The target was the regulatory protein RecX from Eubacteriales.

Target sequence: MSRLTGNETTEELEKKAKQQAMVLLQRMDRTEAELRQKLKEKGYPIQAEDCAVNYVKAYHYIDDERYARHYIERNQKKKGRRLIQIELEKKGIDPLIINKCMDITEDTEWNAVVELLEKKTKGRLPQNEKEEQRLYAYCIRRGFPFGVVKSAMQHWNETVEIRQENV

Starting antibody Fv: VH: EVQLVESGGGLVQPGGSLRLSCAASGFKIRYYDIHWVRQAPGKGLEWVASIWPYFGLSYYADSVKGRFTISADTSKNTAYLQMNSLRAEDTAVYYCARDDDEDLMGMAYWGQGTLVTVSS VL: DIQMTQSPSSLSASVGDRVTITCRASQSFDIDVAWYQQKPGKAPKLLIYSTSTLHSGVPSRFSGSRSGTDFTLTISSLQPEDFATYYCQQDEDIPGTFGQGTKVEIK

The two are predicted to dock like this:
């Protein structure tokens, strides 16, 4: 990869920016905002950045909707919708695209919380109100809606109580 | 460039109040946990309070609960720690910190700290 | 709050030595630990998060591991710039408590 010398013509900058974009995309899928940030870090001016980004968009080498759908699919069993939302916004994806892609069902989230609680506690019930509040907070910080967490925790508590009673 | 700058420290009498500010640049505080961590002279680190403005969640150490209030003004990109009913044991350097971009773990970015001295 | 008991409180070692610092959690919910380095008059610097993941820019001589409720920071070959105090922090429940610190001094 040729480094920028500071003497490049506009056409040379645009060509080098396209080449750099393709190198960056060979390693992983990226959002438009991330690609723009990487090109800016490499010293490309906005005109070359726009040229490269438009090029890779036209050929679907980047696609924020595709990125969002894959991110949601990959994370929906370990993260709640609220955390996935904020993470995609941090990556610079338009909230309208995120909302269009956010198809996580309440059942998916509910099951994810039950699994999270089992892993986190190793089957032990909270011993007091403070421990219970910590579990709620932990699930909320993982992005799950309060109502889903409440329902899942109630079910999980009953499940563990039944196990202990069958000893 | 991510930066956090604390201000508002100073000398105050026991029972008094101070408000610390944590001015952020290079990121939007709305999307991150912002933490206050203090360190008494010659002592270790002590977590004080945290806020995640996006979720509207605030948390406090037992030692400050009821006396300190953490808040954020996302329009000014600034977090605050309101400290009331100050005691000598609250004397410390107060740092603000932000979590890492990749995960909720770890306080990756720290300010320089601001000194609070509580003494008669 | 979860207590993080850090040991030793201080140690002396020579350049090139392997240094191990241990942090024990008082509760055994599945937690993660972060490790920080702090030099006098400076803010802490994140070394490791999620128990074993090296933060960007941290030398590979630093590593983290766990065994049950015991968490370990290892410096494989101590360097002169590693003189500092090291802290562990529990950071997966409500924002977490720190260990008491371990001061590392060179002989």
């Amino acid at each position: 990869m040729s480094r920028l010398t500071g003497n490049e013509t506009t056409e040379e900058l645009e060509k080098k920016a396209k080449q750099q974009a393709m190198v960056l995309l060979q390693r992983m899928d990226r959002t438009e905002a991330e690609l723009r940030q990487k090109l800016k870090e490499k010293g490309y001016p906005i005109q070359a950045e726009d040229c490269a980004v438009n090029y890779v968009k036209a050929y679907h080498y980047i696609d924020d909707e595709r990125y969002a759908r894959h991110y949601i699919e990959r994370n929906q069993k370990k993260k709640g919708r609220r955390l996935i939302q904020i993470e995609l916004e941090k990556k610079g994806i338009d909230p309208l695209i995120i909302n269009k892609c956010m198809d996580i069902t309440e059942d998916t989230e509910w099951n994810a919380v039950v699994e999270l609680l089992e892993k986190k506690t190793k089957g032990r019930l909270p011993q007091n109100e403070k421990e219970e509040q910590r579990l709620y907070a932990y699930c909320i910080r993982r992005g799950f809606p309060f109502g889903v967490v409440k329902s899942a925790m109630q079910h999980w508590n009953e499940t563990v109580e039944i196990r202990q009673e069958n000893v | 460039e991510v930066q956090l700058v604390e201000s508002g420290g100073g000398l105050v009498q026991p029972g008094g109040s101070l408000r610390l500010s944590c001015a952020a640049s290079g990121f939007k505080i709305r999307y991150y946990d912002i933490h206050w961590v203090r360190q008494a002279p010659g002592k270790g680190l002590e977590w004080v309070a945290s806020i995640w403005p996006y979720f509207g969640l605030s948390y406090y150490a037992d030692s400050v609960k009821g006396r300190f209030t953490i808040s954020a003004d996302t329009s000014k990109n600034t977090a605050y720690l309101q400290m009331n009913s100050l005691r000598a044991e609250d004397t410390a350097v107060y740092y603000c910190a932000r979590d890492d971009d990749e995960d909720l773990m770890g306080m990756a970015y720290w300010g320089q700290g601001t000194l609070v001295t509580v003494s008669s | 709050d979860i207590q993080m008991t850090q040991s030793p409180s201080s140690l002396s070692a020579s350049v090139g030595d392997r240094v191990t610092i241990t942090c024990r959690a008082s509760q055994s919910f599945d937690i993660d630990v972060a490790w920080y380095q702090q030099k006098p008059g400076k803010a802490p610097k994140l070394l490791i998060y999620s128990t074993s993941t090296l933060h960007s820019g941290v030398p590979s001589r630093f590593s983290g591991s766990r065994s049950g409720t015991d968490f370990t920071l290892t410096i494989s070959s101590l360097q002169p710039e590693d003189f500092a105090t090291y802290y562990c922090q529990q950071d997966e429940d409500i924002p977490g408590t720190f260990g008491q610190g371990t001061k590392v001094e060179i002989k």

Every structure and binding outcome here was predicted by a computer model, not measured.

The first mutant changed L:glutamate 92 to phenylalanine in CDR-L3. (H: and L: mark the antibody's heavy and light chains, each numbered sequentially; unprefixed residues belong to RecX.) The glutamate had hydrogen-bonded to Tyr138 and packed against it. Predicted binding was essentially unchanged. The ring lay against Arg134, Leu135 and Tyr138, but the lost hydrogen bond and some lost CDR-H2 packing may have offset this. The starting design remained the parent.

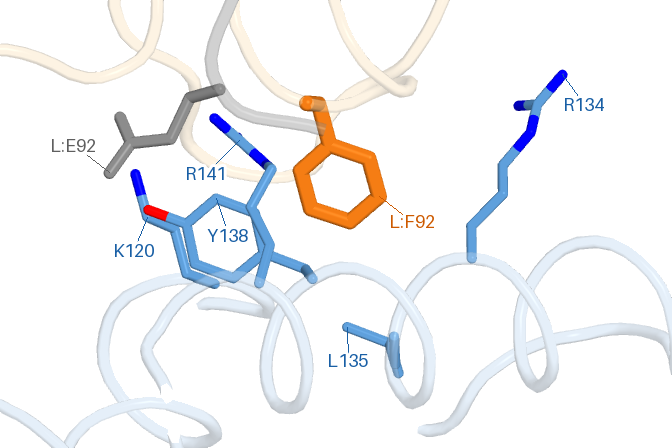
L:glutamate 92 to phenylalanine near Arg134, Leu135 and Tyr138, with the old side chain gray, the new one orange and target residues blue. Throughout, dashed lines are the polar contacts of just the one model drawn; the description keeps to bonds found in a majority of the models.

In CDR-H1, a mutant changed H:tyrosine 32 to glutamate, replacing a ring that rested on Lys90. The calculation had no preference. A salt bridge to Lys90 formed, apparently worth about as much as the packing, and the parent was kept.

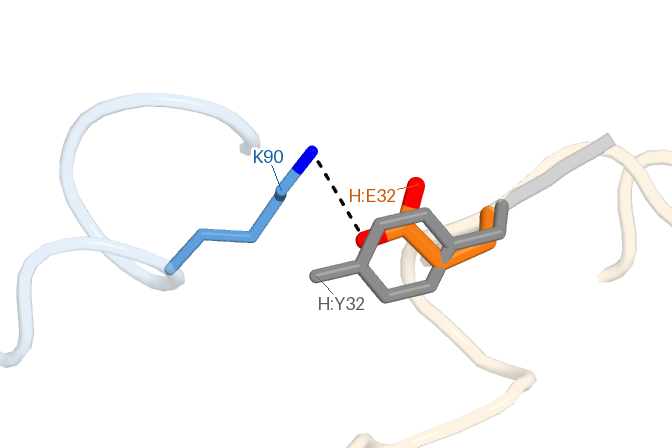
H:tyrosine 32 to glutamate beside Lys90.

The next mutation was L:phenylalanine 29 to isoleucine, in CDR-L1, where the ring contacted Lys120, Thr121, Arg124 and Leu135. This mutant was predicted to bind far more weakly and was discarded. Isoleucine only grazed Lys120, suggesting that a shorter, branched side chain could not span the same surface.

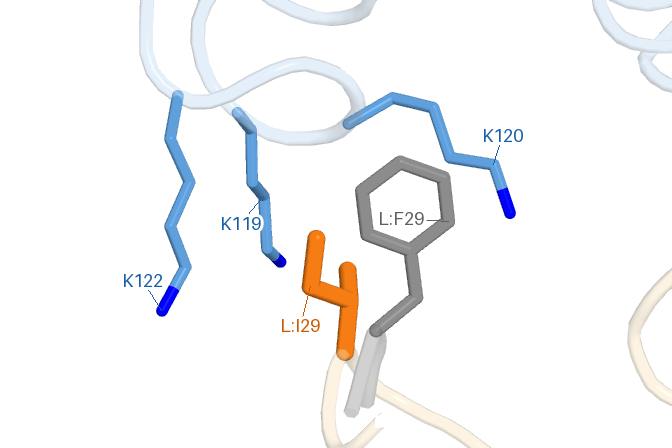
L:phenylalanine 29 to isoleucine near Lys119, Lys120 and Lys122, with the parent laid onto the mutant's pose.

Three mutations were then combined: H:tyrosine 32 to phenylalanine, H:aspartate 33 to leucine and L:aspartate 93 to glycine. The tyrosine had packed on Lys90, and the aspartates had paired with Arg141 and Lys120, respectively. The calculation strongly disfavored the set, which was dropped. No reliable complex emerged, plausibly because two salt bridges were removed at once.

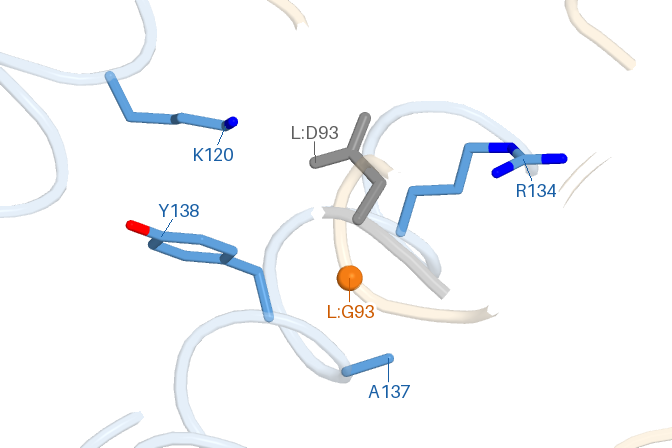
L:aspartate 93 to glycine near Lys120, Arg134, Ala137 and Tyr138.

Taken alone, H:tyrosine 32 to phenylalanine removed just the hydroxyl from the ring on Lys90. It was predicted to be tolerated, though not adopted. The packing persisted, so the preceding loss probably involved one or both aspartate mutations.

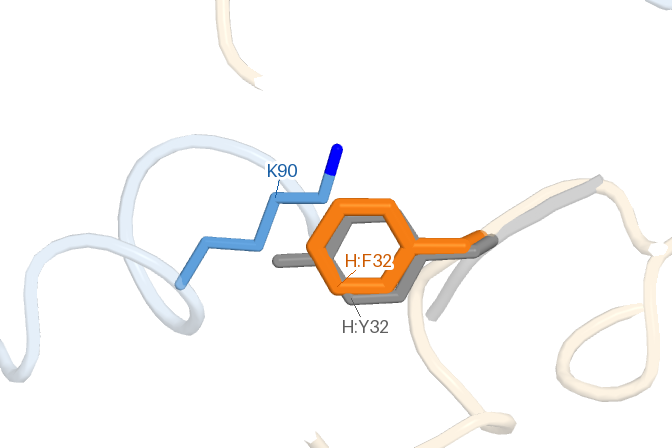
H:tyrosine 32 to phenylalanine beside Lys90.

In CDR-H3, H:leucine 104 to phenylalanine enlarged a residue that touched Leu83. The mutant was about as likely to bind as the parent, by the model, and was set aside. Its ring met Arg142 instead, while H:Phe55 and H:Leu57 each lost a contact, suggesting an even trade.

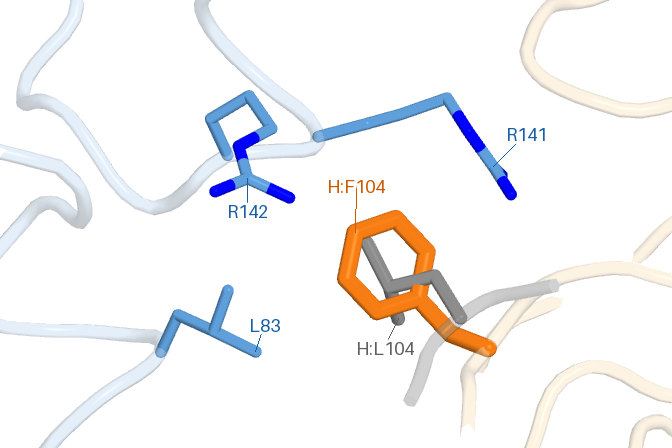
L:CDR partners aside, H:leucine 104 to phenylalanine is shown near Leu83, Arg141 and Arg142.

Another mutant combined H:aspartate 33 to tryptophan, L:phenylalanine 29 to threonine and L:proline 95 to tryptophan. The aspartate had paired with Arg141, the phenylalanine had covered the patch around Leu135, and the proline had no stable contact. A large predicted loss ruled the mutant out. The model could not place it confidently; losing the ring and the salt bridge were both plausible causes.

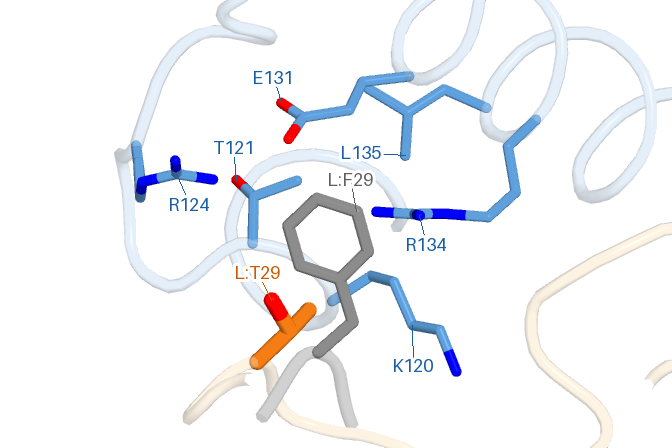
L:phenylalanine 29 to threonine near Lys120, Thr121, Arg124 and Leu135.

Next came L:phenylalanine 29 to isoleucine, L:aspartate 30 to leucine and L:proline 95 to arginine. Beside the ring's patch, L:Asp30 had held Lys120 through packing and backbone hydrogen bonds, while the proline lacked a partner. The combination was predicted to be severely damaging and was rejected. Its binding position was uncertain. Isoleucine alone had caused a large loss, so little could be inferred about the other two mutations.

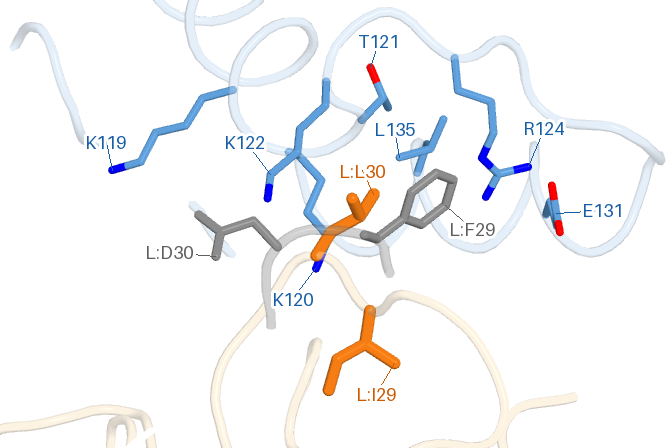
L:phenylalanine 29 to isoleucine and L:aspartate 30 to leucine near Lys120, Thr121 and Leu135, with the mutant laid onto the parent's pose.

In CDR-H1, H:tyrosine 31 to leucine replaced a residue that packed on Ile86, Glu89 and Lys90 and hydrogen-bonded to Glu89. The mutant was predicted to bind more tightly and became the parent. Leucine still touched Glu89 and Lys90, while H:Arg30 gained a salt bridge to Glu89 and H:Tyr54 reached Gln85. The smaller side chain may have let its neighbors settle against this helix, outweighing the loss of the H:Asp62 salt bridge to Lys130.

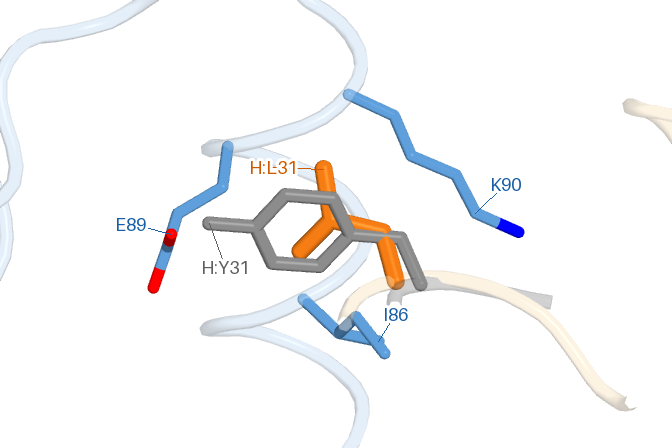
H:tyrosine 31 to leucine near Ile86, Glu89 and Lys90.

On this parent, H:tyrosine 32 to glutamate again replaced the ring lying on Lys90. The calculation disfavored it, and the tyrosine stayed. The Lys90 salt bridge formed as before, and H:Asp99 and H:Leu104 gained contacts with Arg141, so the contacts did not explain the loss. The effect apparently depended on the neighboring residue.

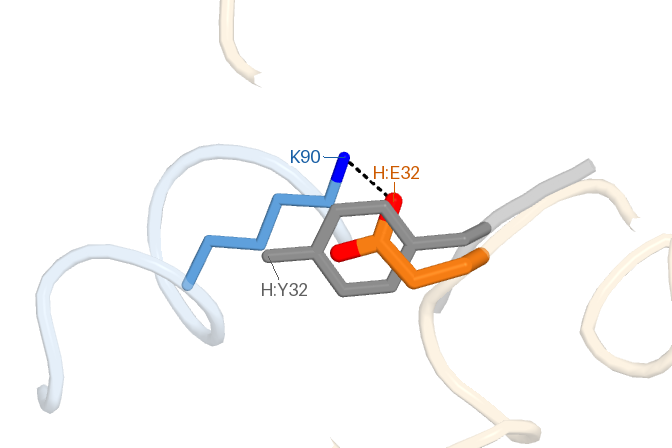
H:tyrosine 32 to glutamate beside Lys90.

In CDR-H2, H:tryptophan 52 to tyrosine shrank a ring that touched Leu83, Ile86 and Arg141. Predicted binding held level, and the parent stood. Tyrosine retained only Arg141, but gains elsewhere, including the restored H:Asp62 salt bridge, may have compensated.

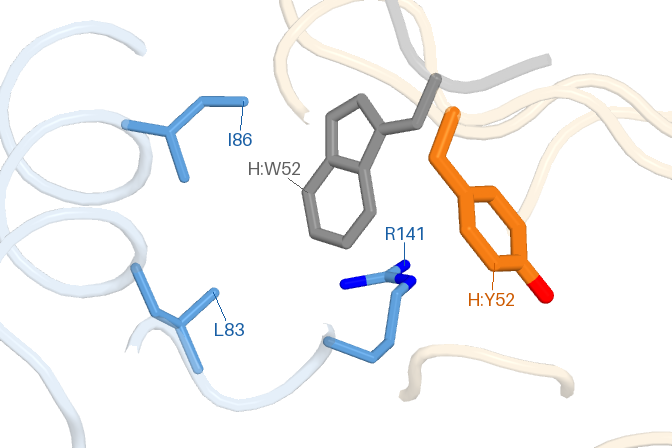
H:tryptophan 52 to tyrosine near Leu83, Ile86 and Arg141.

A further mutant combined H:leucine 31 to phenylalanine, H:aspartate 33 to leucine and L:phenylalanine 29 to proline. These residues had engaged, respectively, Glu89 and Lys90, Arg141, and the patch around Thr121 and Leu135. It was much less likely to bind, by the model, and was discarded. No dependable pose was found. The acid and the light-chain ring had again been removed together, so blame could not be apportioned.

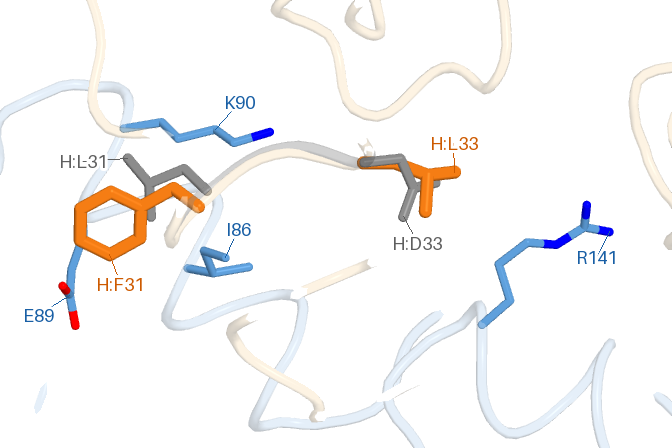
H:leucine 31 to phenylalanine and H:aspartate 33 to leucine near Ile86, Glu89, Lys90 and Arg141.

In CDR-L3, L:aspartate 93 to phenylalanine replaced a salt-bridge partner of Lys120. The mutation was predicted to be advantageous and was carried forward. The ring packed against Arg134, Leu135 and Tyr138, and H:Tyr59 and H:Asp62 regained Ala137 and Lys130. Covering this partly nonpolar helix face was probably worth more than the charge pair, especially as L:Glu92 also paired with Lys120.

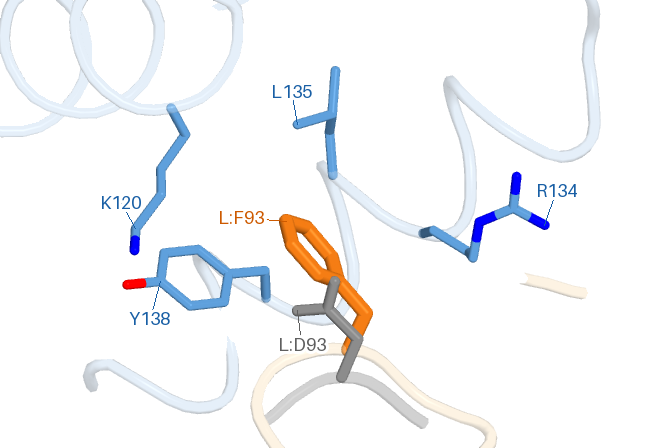
L:aspartate 93 to phenylalanine near Lys120, Arg134, Leu135 and Tyr138.

Next door, L:glutamate 92 to aspartate shortened the acid that paired with Lys120 and packed on Tyr138. The model predicted no real change, and the parent was retained. Both contacts survived, suggesting that either length could reach, and H:Glu102 picked up a salt bridge to Lys91.

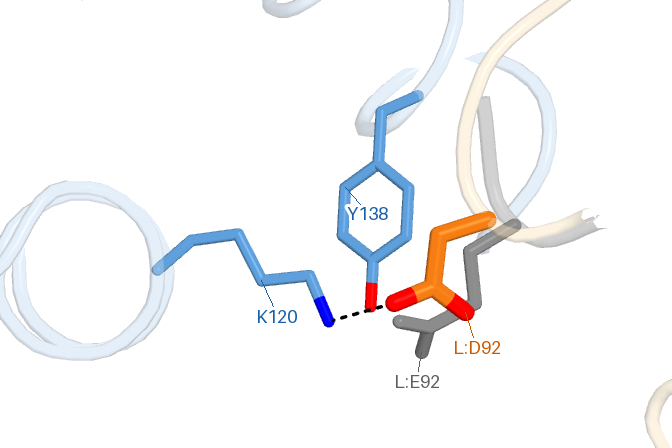
L:glutamate 92 to aspartate near Lys120 and Tyr138.

That mutation, L:glutamate 92 to aspartate, was then joined by H:aspartate 33 to glutamate and H:phenylalanine 55 to leucine. The acids had paired with Lys120 and Arg141, respectively, and the CDR-H2 ring had rested on Arg82 and Gly143. The result was a predicted gain, and all three entered the parent. Both salt bridges persisted, and L:Asp92 added a backbone hydrogen bond with Arg141. H:Leu55 packed on Arg82 and Ile86 and made a backbone hydrogen bond with Arg82, while H:Leu57 reached Phe146. Since L:Asp92 alone had been neutral, the gain probably required at least one heavy-chain mutation.

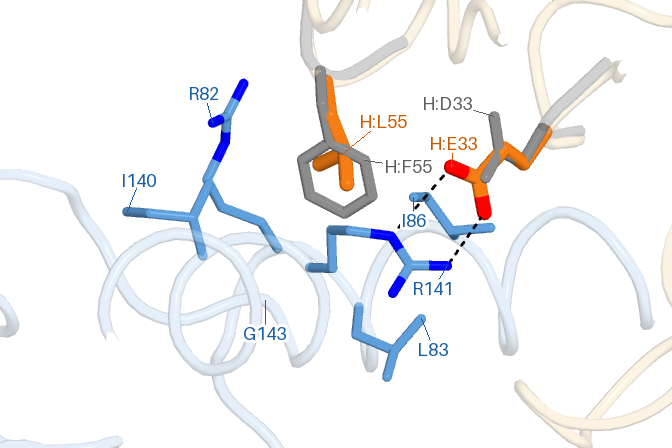
H:phenylalanine 55 to leucine and H:aspartate 33 to glutamate near Arg82, Ile86 and Arg141.

In CDR-L1, L:phenylalanine 29 to tyrosine added a hydroxyl to the ring on Thr121 and Leu135. This was predicted to be tolerated, without displacing the parent. Tyrosine kept both contacts and also touched Lys120, consistent with a site that suited a flat aromatic ring.

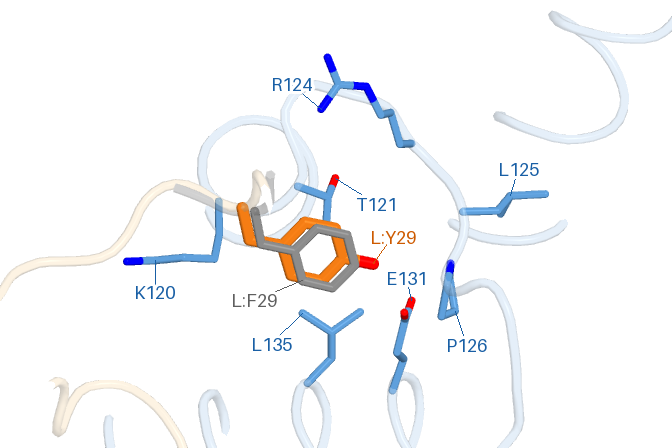
L:phenylalanine 29 to tyrosine near Lys120, Thr121 and Leu135.

Another mutant combined H:leucine 31 to glutamine, H:glutamate 33 to arginine and H:tryptophan 52 to aspartate. The leucine had touched Glu89 and Lys90, the glutamate had paired with Arg141, and the tryptophan had packed on Leu83, Ile86 and Arg141. Binding was predicted to be far weaker, and the set was rejected. Glutamine contacted Ile86 and Lys90, but H:Asp52 found no lasting partner. H:Arg33 hydrogen-bonded to the Arg141 backbone while bringing two positive charges together. Repulsion and lost packing were likely contributors, though neither was tested alone.

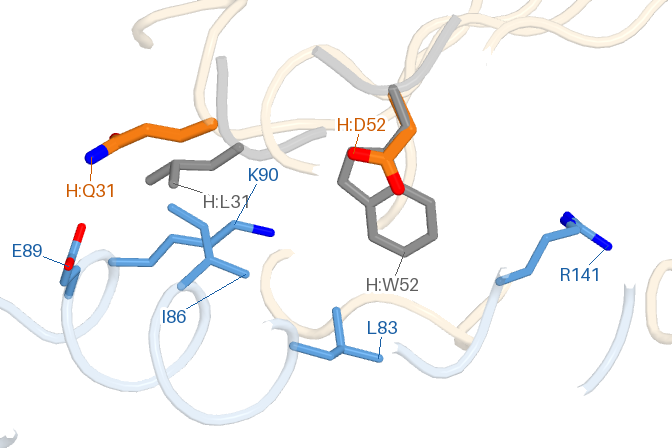
H:leucine 31 to glutamine and H:tryptophan 52 to aspartate near Leu83, Ile86, Lys90 and Arg141.

The best design carried H:Leu31, H:Glu33, H:Leu55, L:Asp92 and L:Phe93. It was predicted to bind far more tightly than the starting antibody, with a confidently modelled interface.

Final sequence: VH: EVQLVESGGGLVQPGGSLRLSCAASGFKIRLYEIHWVRQAPGKGLEWVASIWPYLGLSYYADSVKGRFTISADTSKNTAYLQMNSLRAEDTAVYYCARDDDEDLMGMAYWGQGTLVTVSS VL: DIQMTQSPSSLSASVGDRVTITCRASQSFDIDVAWYQQKPGKAPKLLIYSTSTLHSGVPSRFSGSRSGTDFTLTISSLQPEDFATYYCQQDDFIPGTFGQGTKVEIK

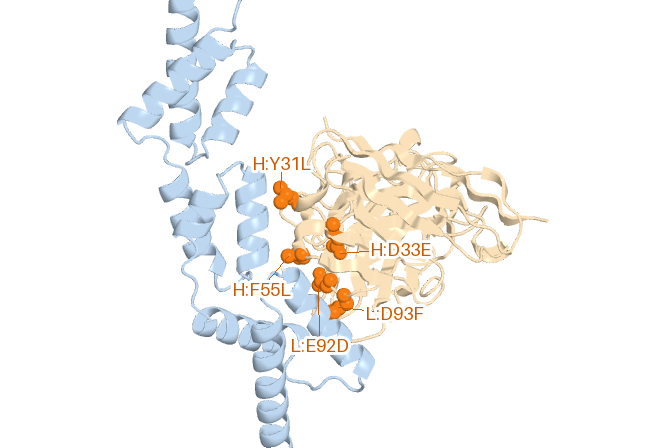
The final complex, with RecX pale blue, the antibody pale orange and the side chains that differ from the start as orange spheres.

Against RecX, the predictions favored aromatic packing surrounded by acids that met the target's basic residues. Phenylalanine or tyrosine suited L:29, against Thr121 and Leu135, and phenylalanine suited L:93, against Arg134, Leu135 and Tyr138. The best design placed acids at H:33 for Arg141 and at L:92 for Lys120, which L:Asp30 also held. Along the helix from Arg82 to Lys90, the calculations favored leucine at H:31, accepted leucine at H:55 within a beneficial combination, and were consistent with keeping rings at H:32 and H:52. They argued against isoleucine at L:29 and against glutamate at H:32 beside H:Leu31. Every mutant lacking a ring at L:29 or an acid at H:33 showed a large predicted loss, although the acid was only ever removed alongside other mutations.